Shaping a minibinder against NifW

NifW, a nitrogenase-stabilizing protein from Gammaproteobacteria, presented a chemically mixed surface. Its helices carried greasy side chains close beside acids and bases, so a binder had to cover the hydrophobic patches without stranding charged groups away from water or a partner.

The target sequence was: MSFEEEMEDLESAEDFLQYFQLDYVPSVVHVNRLHILQRFHDYLQKAADEMPEHEPAKRAIYSKLLMRAYQDFVESDAQTEKVFKVFAMGELSQTAFVSLSDIKT

The starting design, a 78-residue minibinder of three helices, was: PSEEERERRKREALRFAERVRRAFEREFREMERRGELHLLERNPEVYELLREGKSSNLERIARRIAREIFREYRELAQ

Every structure and binding verdict here was computed from a modelled interface, not measured. In each round, a script mutated the best binder so far, called the reference.

Round 1 combined F16L and A62G. Binder Phe16 sat among NifW's Met7, Phe16, Phe20, Phe40, Leu44 and Tyr62, while binder Ala62 touched target Tyr43, Lys46 and Ala47. The pair seemed to hurt predicted binding. The leucine lost touch with the phenylalanines, and the glycine only grazed Tyr43. Both removed packing, so either could have been responsible.

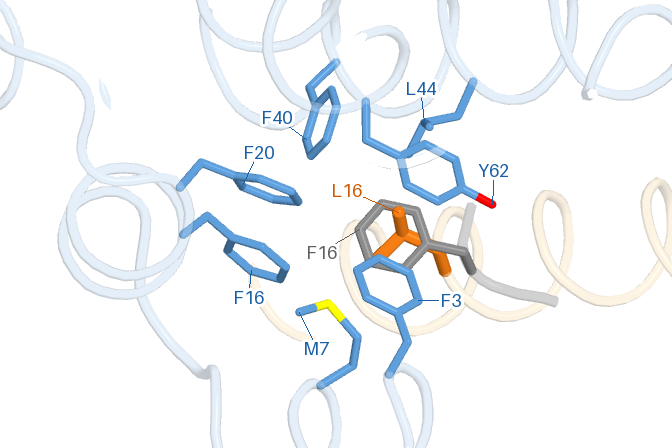
F16L beside NifW's Phe16, Phe40 and Tyr62, with the old side chain gray, the new one orange and target residues blue. Throughout, dashed lines are the polar contacts of just the one model drawn; the text counts only contacts that most of the models share.

Round 2 made R8Y, R9Y and L14S in the first helix. Binder Arg8 had paired with target Glu53, Arg9 lay along target Met51 to Glu53, and Leu14 covered target Gln45 and Ala48. The variant was a weaker predicted binder. Of the new residues, only Tyr9 held a steady contact, with Glu53, suggesting a cost from lost charge pairing, lost packing or both.

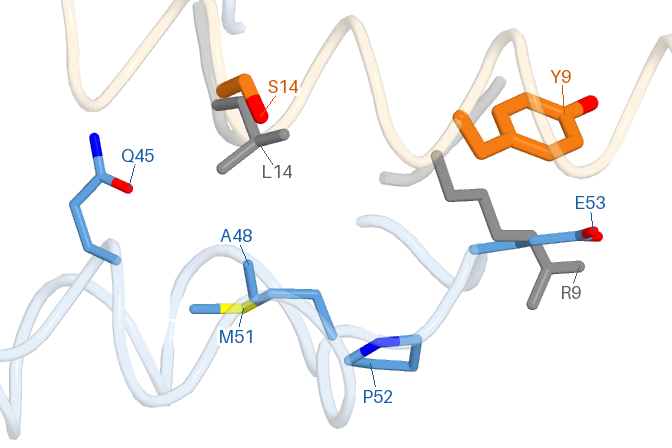
R9Y and L14S with NifW's Gln45, Ala48 and Glu53.

Round 3 tried K10L, at a lysine that leaned on NifW's Ala48 and formed a salt bridge with its Asp49. The prediction placed it level with the reference. Leucine still touched both residues, so the salt bridge appeared dispensable.

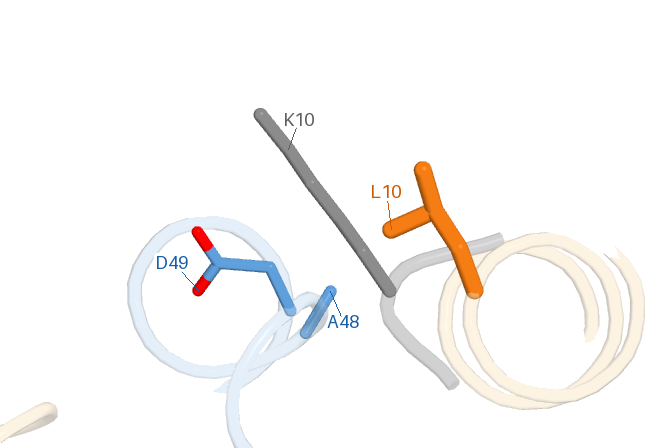
K10L with NifW's Ala48 and Asp49.

Round 4 introduced N43F in a binder loop, where the asparagine had just brushed target Val83. The modelled interaction became weaker. The ring did reach target Thr80 and Phe84, so the contacts did not explain the decline.

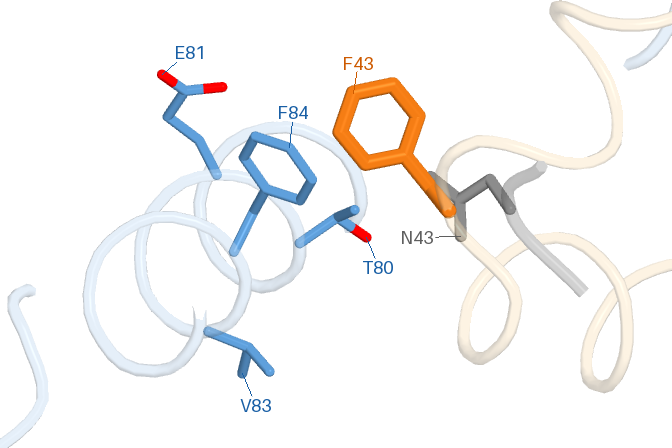
N43F with NifW's Thr80, Val83 and Phe84.

Round 5 tested E27T. The glutamate had paired with NifW's Arg33, bonded to its Ala13 backbone and touched its Ser12 and Leu37, while lying near its acidic Glu14. The change seemed not to matter for predicted binding. Threonine rested on target Arg33 and Leu34, and binder Glu36 took over the salt bridge, perhaps offsetting the losses.

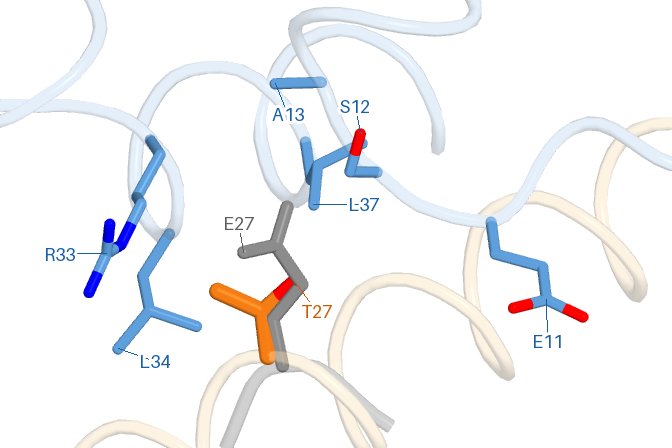
E27T with NifW's Ala13, Arg33 and Leu34.

Round 6 made F24R, replacing a first-helix ring that lay against target Leu34, Leu37 and Gln38. This was a stronger predicted binder and became the reference. Arginine kept those neighbours and added a hydrogen bond to Gln38. Its long stem probably stood in for the ring while its tip suited the polar edge of the patch.

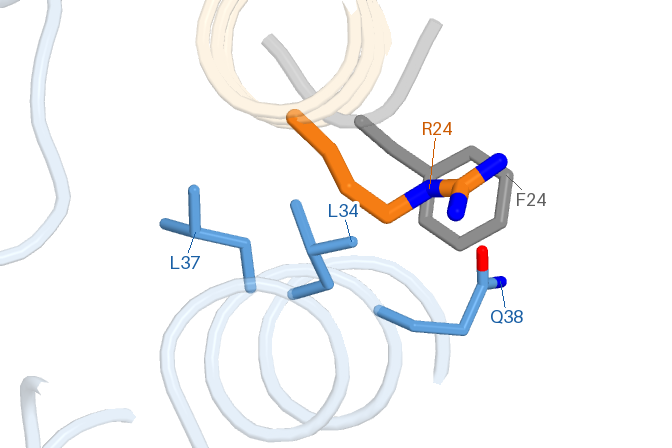
F24R with NifW's Leu34, Leu37 and Gln38.

Round 7 paired F28Y with E41R. Binder Phe28 touched target Leu34, while the loop glutamate had no lasting partner. The prediction put the pair above the reference, and both were kept. Tyrosine stayed on Leu34, and the arginine gained hydrogen bonds to the backbone of NifW's Val31 and Ser76, plus a salt bridge to its Asp77. That made Arg41 a plausible contributor, though it was not tested alone.

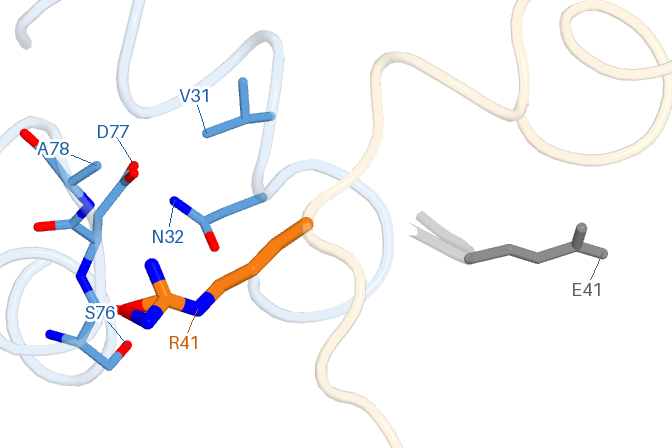
E41R near NifW's Val31, Ser76 and Asp77, with the old binder laid onto the new pose.

Round 8 brought E27Y and L39R. Binder Glu27 still held NifW's Arg33 and Ala13, and the loop leucine skimmed target His30 and Val31. The predicted interaction became far weaker. Tyrosine hydrogen-bonded to Arg33 but gave up the salt bridge and backbone bond, while binder Arg39 stayed peripheral. Since threonine had been tolerated at 27, the ring's bulk or the added loop charge may have been at fault.

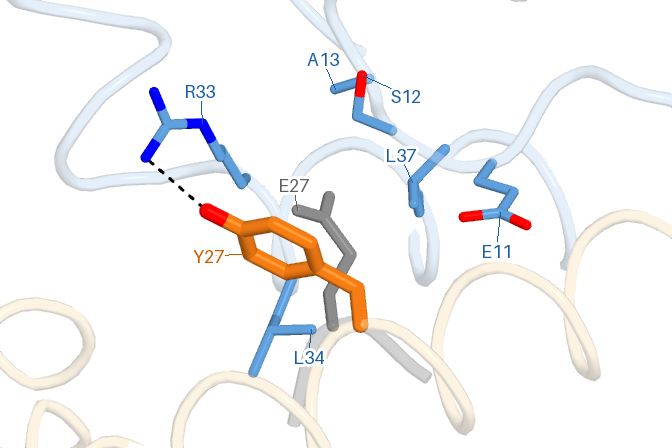
E27Y with NifW's Ala13, Arg33 and Leu37.

Round 9 combined L40I, at a loop residue touching target Leu34, with F70A, at a third-helix ring touching target Pro52. Together they seemed to help predicted binding and were carried forward. Isoleucine reached target His35 as well as Leu34, and alanine still met Pro52. The loop may have seated better, and the large ring was apparently unnecessary, but the effects were not separated.

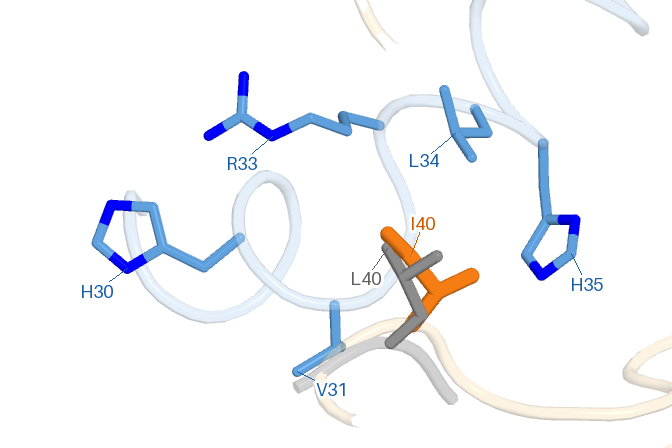
L40I with NifW's Leu34 and His35.

Round 10 made E12R and F16R. Binder Glu12 had paired with target Lys58, and binder Phe16 occupied the hydrophobic cluster around target Phe40. The result was a far weaker predicted binder. Neither arginine found a steady partner, and the pose shifted. A charge at a greasy pocket and a positive group facing a lysine were both likely liabilities.

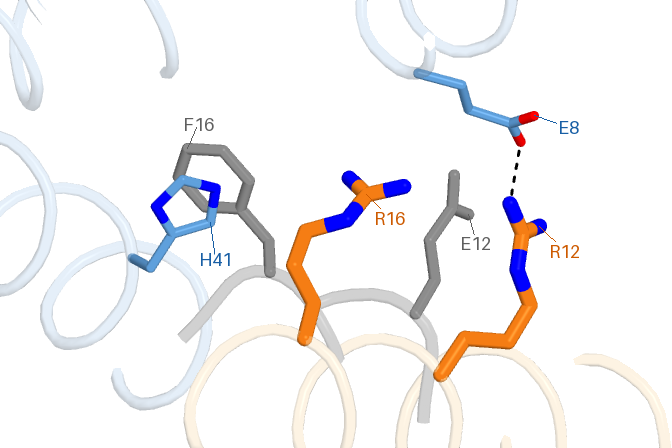
F16R and E12R near NifW's Glu8 and His41, with the old binder laid onto the new pose.

Round 11 tried N43S, at a loop asparagine that by then had no stable contact. It was computed to be level with the reference and was not kept. Serine only grazed target His35, and new contacts from binder Tyr47 to target His35 and Arg39 brought no evident benefit.

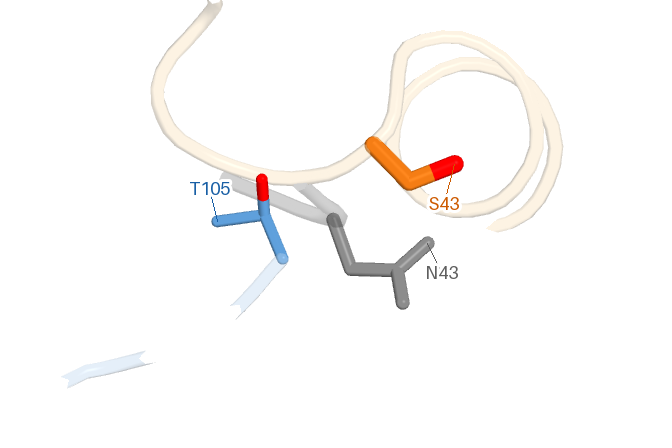
N43S and NifW's Thr105, with the old binder laid onto the new pose.

Round 12 put R51K and E52S in the second helix. The arginine had brushed target Asp72 and Glu75, and the glutamate had no regular partner. The modelled interaction was neither stronger nor weaker, so the reference stood. Lysine skimmed target Glu75 and Gln79 and serine stayed free, consistent with positions that bore little load.

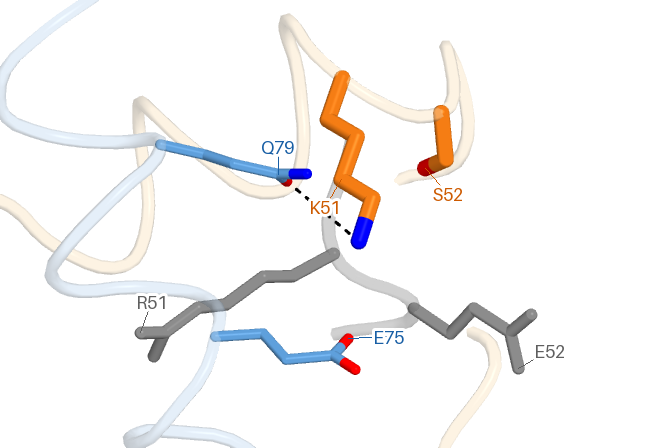
R51K and E52S near NifW's Glu75 and Gln79, with the old binder laid onto the new pose.

Round 13 tested R24P. The arginine lay across target Leu34, Leu37 and Gln38, hydrogen-bonding to Gln38 and the Leu34 backbone. The mutation seemed to hurt predicted binding badly. Proline lost those bonds and the Leu34 packing, and binder Val20 and Glu27 came off target Leu37. Lacking a backbone amide hydrogen, proline probably disturbed the helix too.

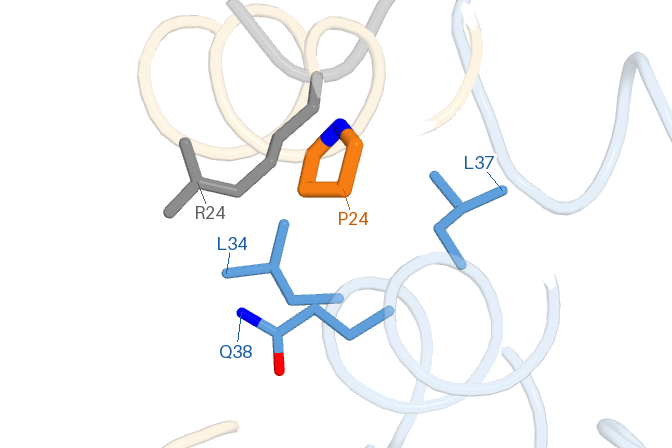
R24P with NifW's Leu34, Leu37 and Gln38.

Round 14 combined K10V, E45D and Y73R. The lysine touched target Ala48 and Asp49, the glutamate was unengaged, and the tyrosine spread over target His54, Pro56, Ala57 and Ala60. This variant was predicted to bind more weakly. Valine kept the lysine's neighbours and aspartate brushed target Ser76, but arginine retained only Ala57. Lost ring packing was a likely cause, though not an isolated one.

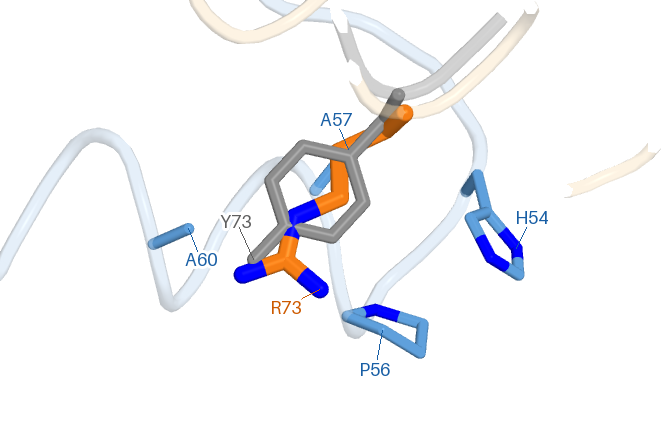
Y73R with NifW's His54, Pro56, Ala57 and Ala60.

Round 15 made R9A and A62T. Binder Arg9 touched NifW's Pro52 and paired with its Glu53, while binder Ala62 nestled against target Tyr43, Lys46 and Ala47. The prediction fell below the reference. The new alanine packed locally without a salt bridge, and threonine kept only Ala47. Nearby third-helix contacts also vanished, hinting at crowding, although the lost charge could have mattered as much.

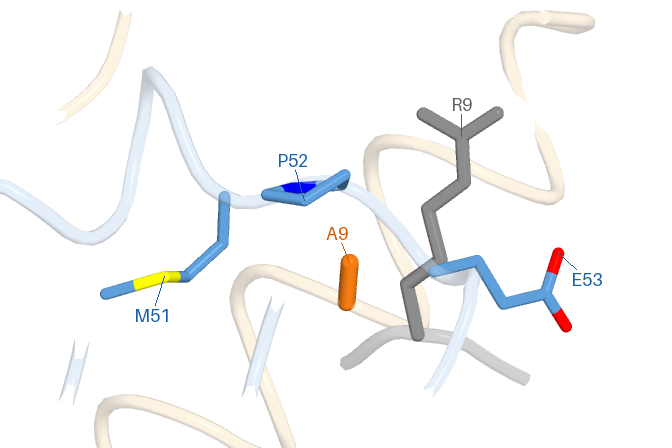
R9A with NifW's Met51, Pro52 and Glu53.

Round 16 changed the loop with L39P and R41A. The leucine grazed target His30 and Val31, while the arginine's backbone bonded to target Val31 and His35. The modelled interaction weakened. Proline had no steady contact, alanine hardly reached the target, and binder Ile40 left target Leu34, suggesting that the loop had loosened.

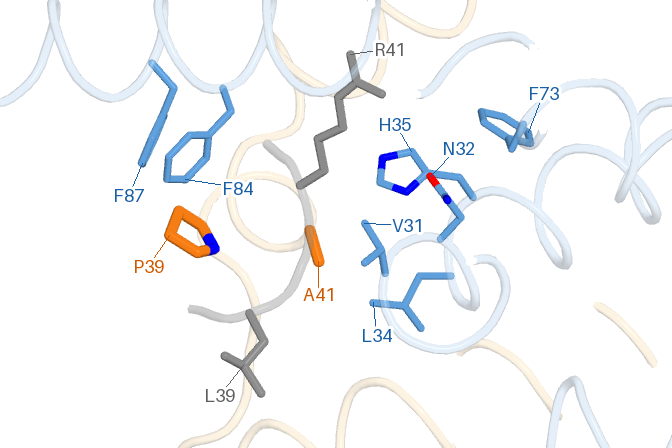
R41A and L39P with NifW's Val31, Leu34 and His35.

Round 17 introduced E45M, S56P and I61E. Of the old residues, only Ile61 had steady partners, target Tyr43 and Arg68. The set seemed to help predicted binding and became the reference. Methionine settled on target Gln79 and Thr80, glutamate formed a salt bridge with Arg68, and proline stayed off the interface. Added packing and charge pairing may both have helped, even as binder Arg24 lost its bond to target Gln38.

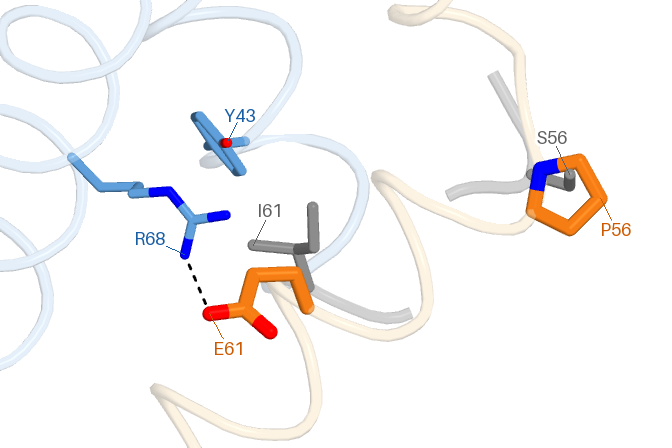
I61E and S56P with NifW's Tyr43 and Arg68.

Round 18 combined K10N, A23H and R41Q. The lysine and arginine had salt bridges to target Asp49 and Asp77 respectively, and the alanine touched target Glu11 and Phe16. The variant was a weaker predicted binder. Both bridges disappeared, and although histidine bonded to the backbone of target Met7 and Leu10, binder Phe16 parted from target Phe16. Given the tolerance of K10L, the lost Asp77 pairing or crowding by histidine seemed the likelier causes.

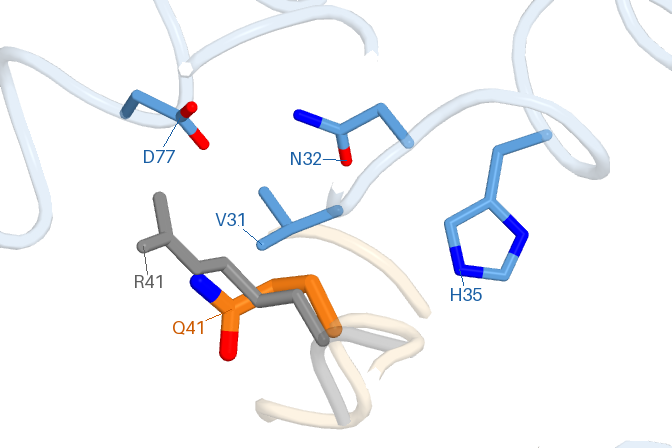
R41Q with NifW's Val31, His35 and Asp77.

The best design came from round 17. It carried F24R, F28Y, L40I, E41R, E45M, S56P, I61E and F70A, had a confidently modelled interface, and was predicted to bind far better than the start.

Its sequence was: PSEEERERRKREALRFAERVRRAREREYREMERRGELHLIRRNPMVYELLREGKSPNLEREARRIAREIAREYRELAQ

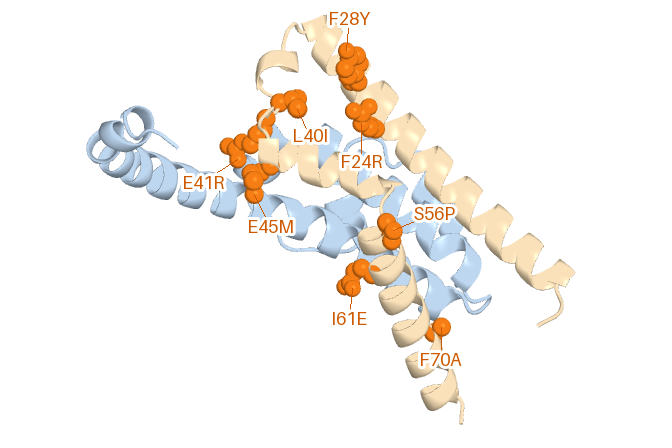
The final complex, with NifW pale blue, the binder pale orange and side chains that differ from the start as orange spheres.

The predictions favored a binder with aromatic rings at 16 and 73, one in NifW's hydrophobic cluster and the other across its His54 to Ala60 patch, and small alanines at 23 and 62. They favored arginine at 24, combining packing with hydrogen bonding, and a loop with Ile40 and Arg41 seated against target Val31 to His35. Binder Met45 added packing, while binder Arg9, Arg41 and Glu61 met opposite charges on target Glu53, Asp77 and Arg68. Only Arg24 earned its gain alone, so the other preferences were inferred from grouped mutations.

The predictions disfavored proline at 24 and phenylalanine at 43, along with combinations that shrank or charged position 16, put tyrosine at 27 or removed Arg41. Binder positions 10, 51 and 52 tolerated some change, and extra contacts alone did not guarantee better predicted binding.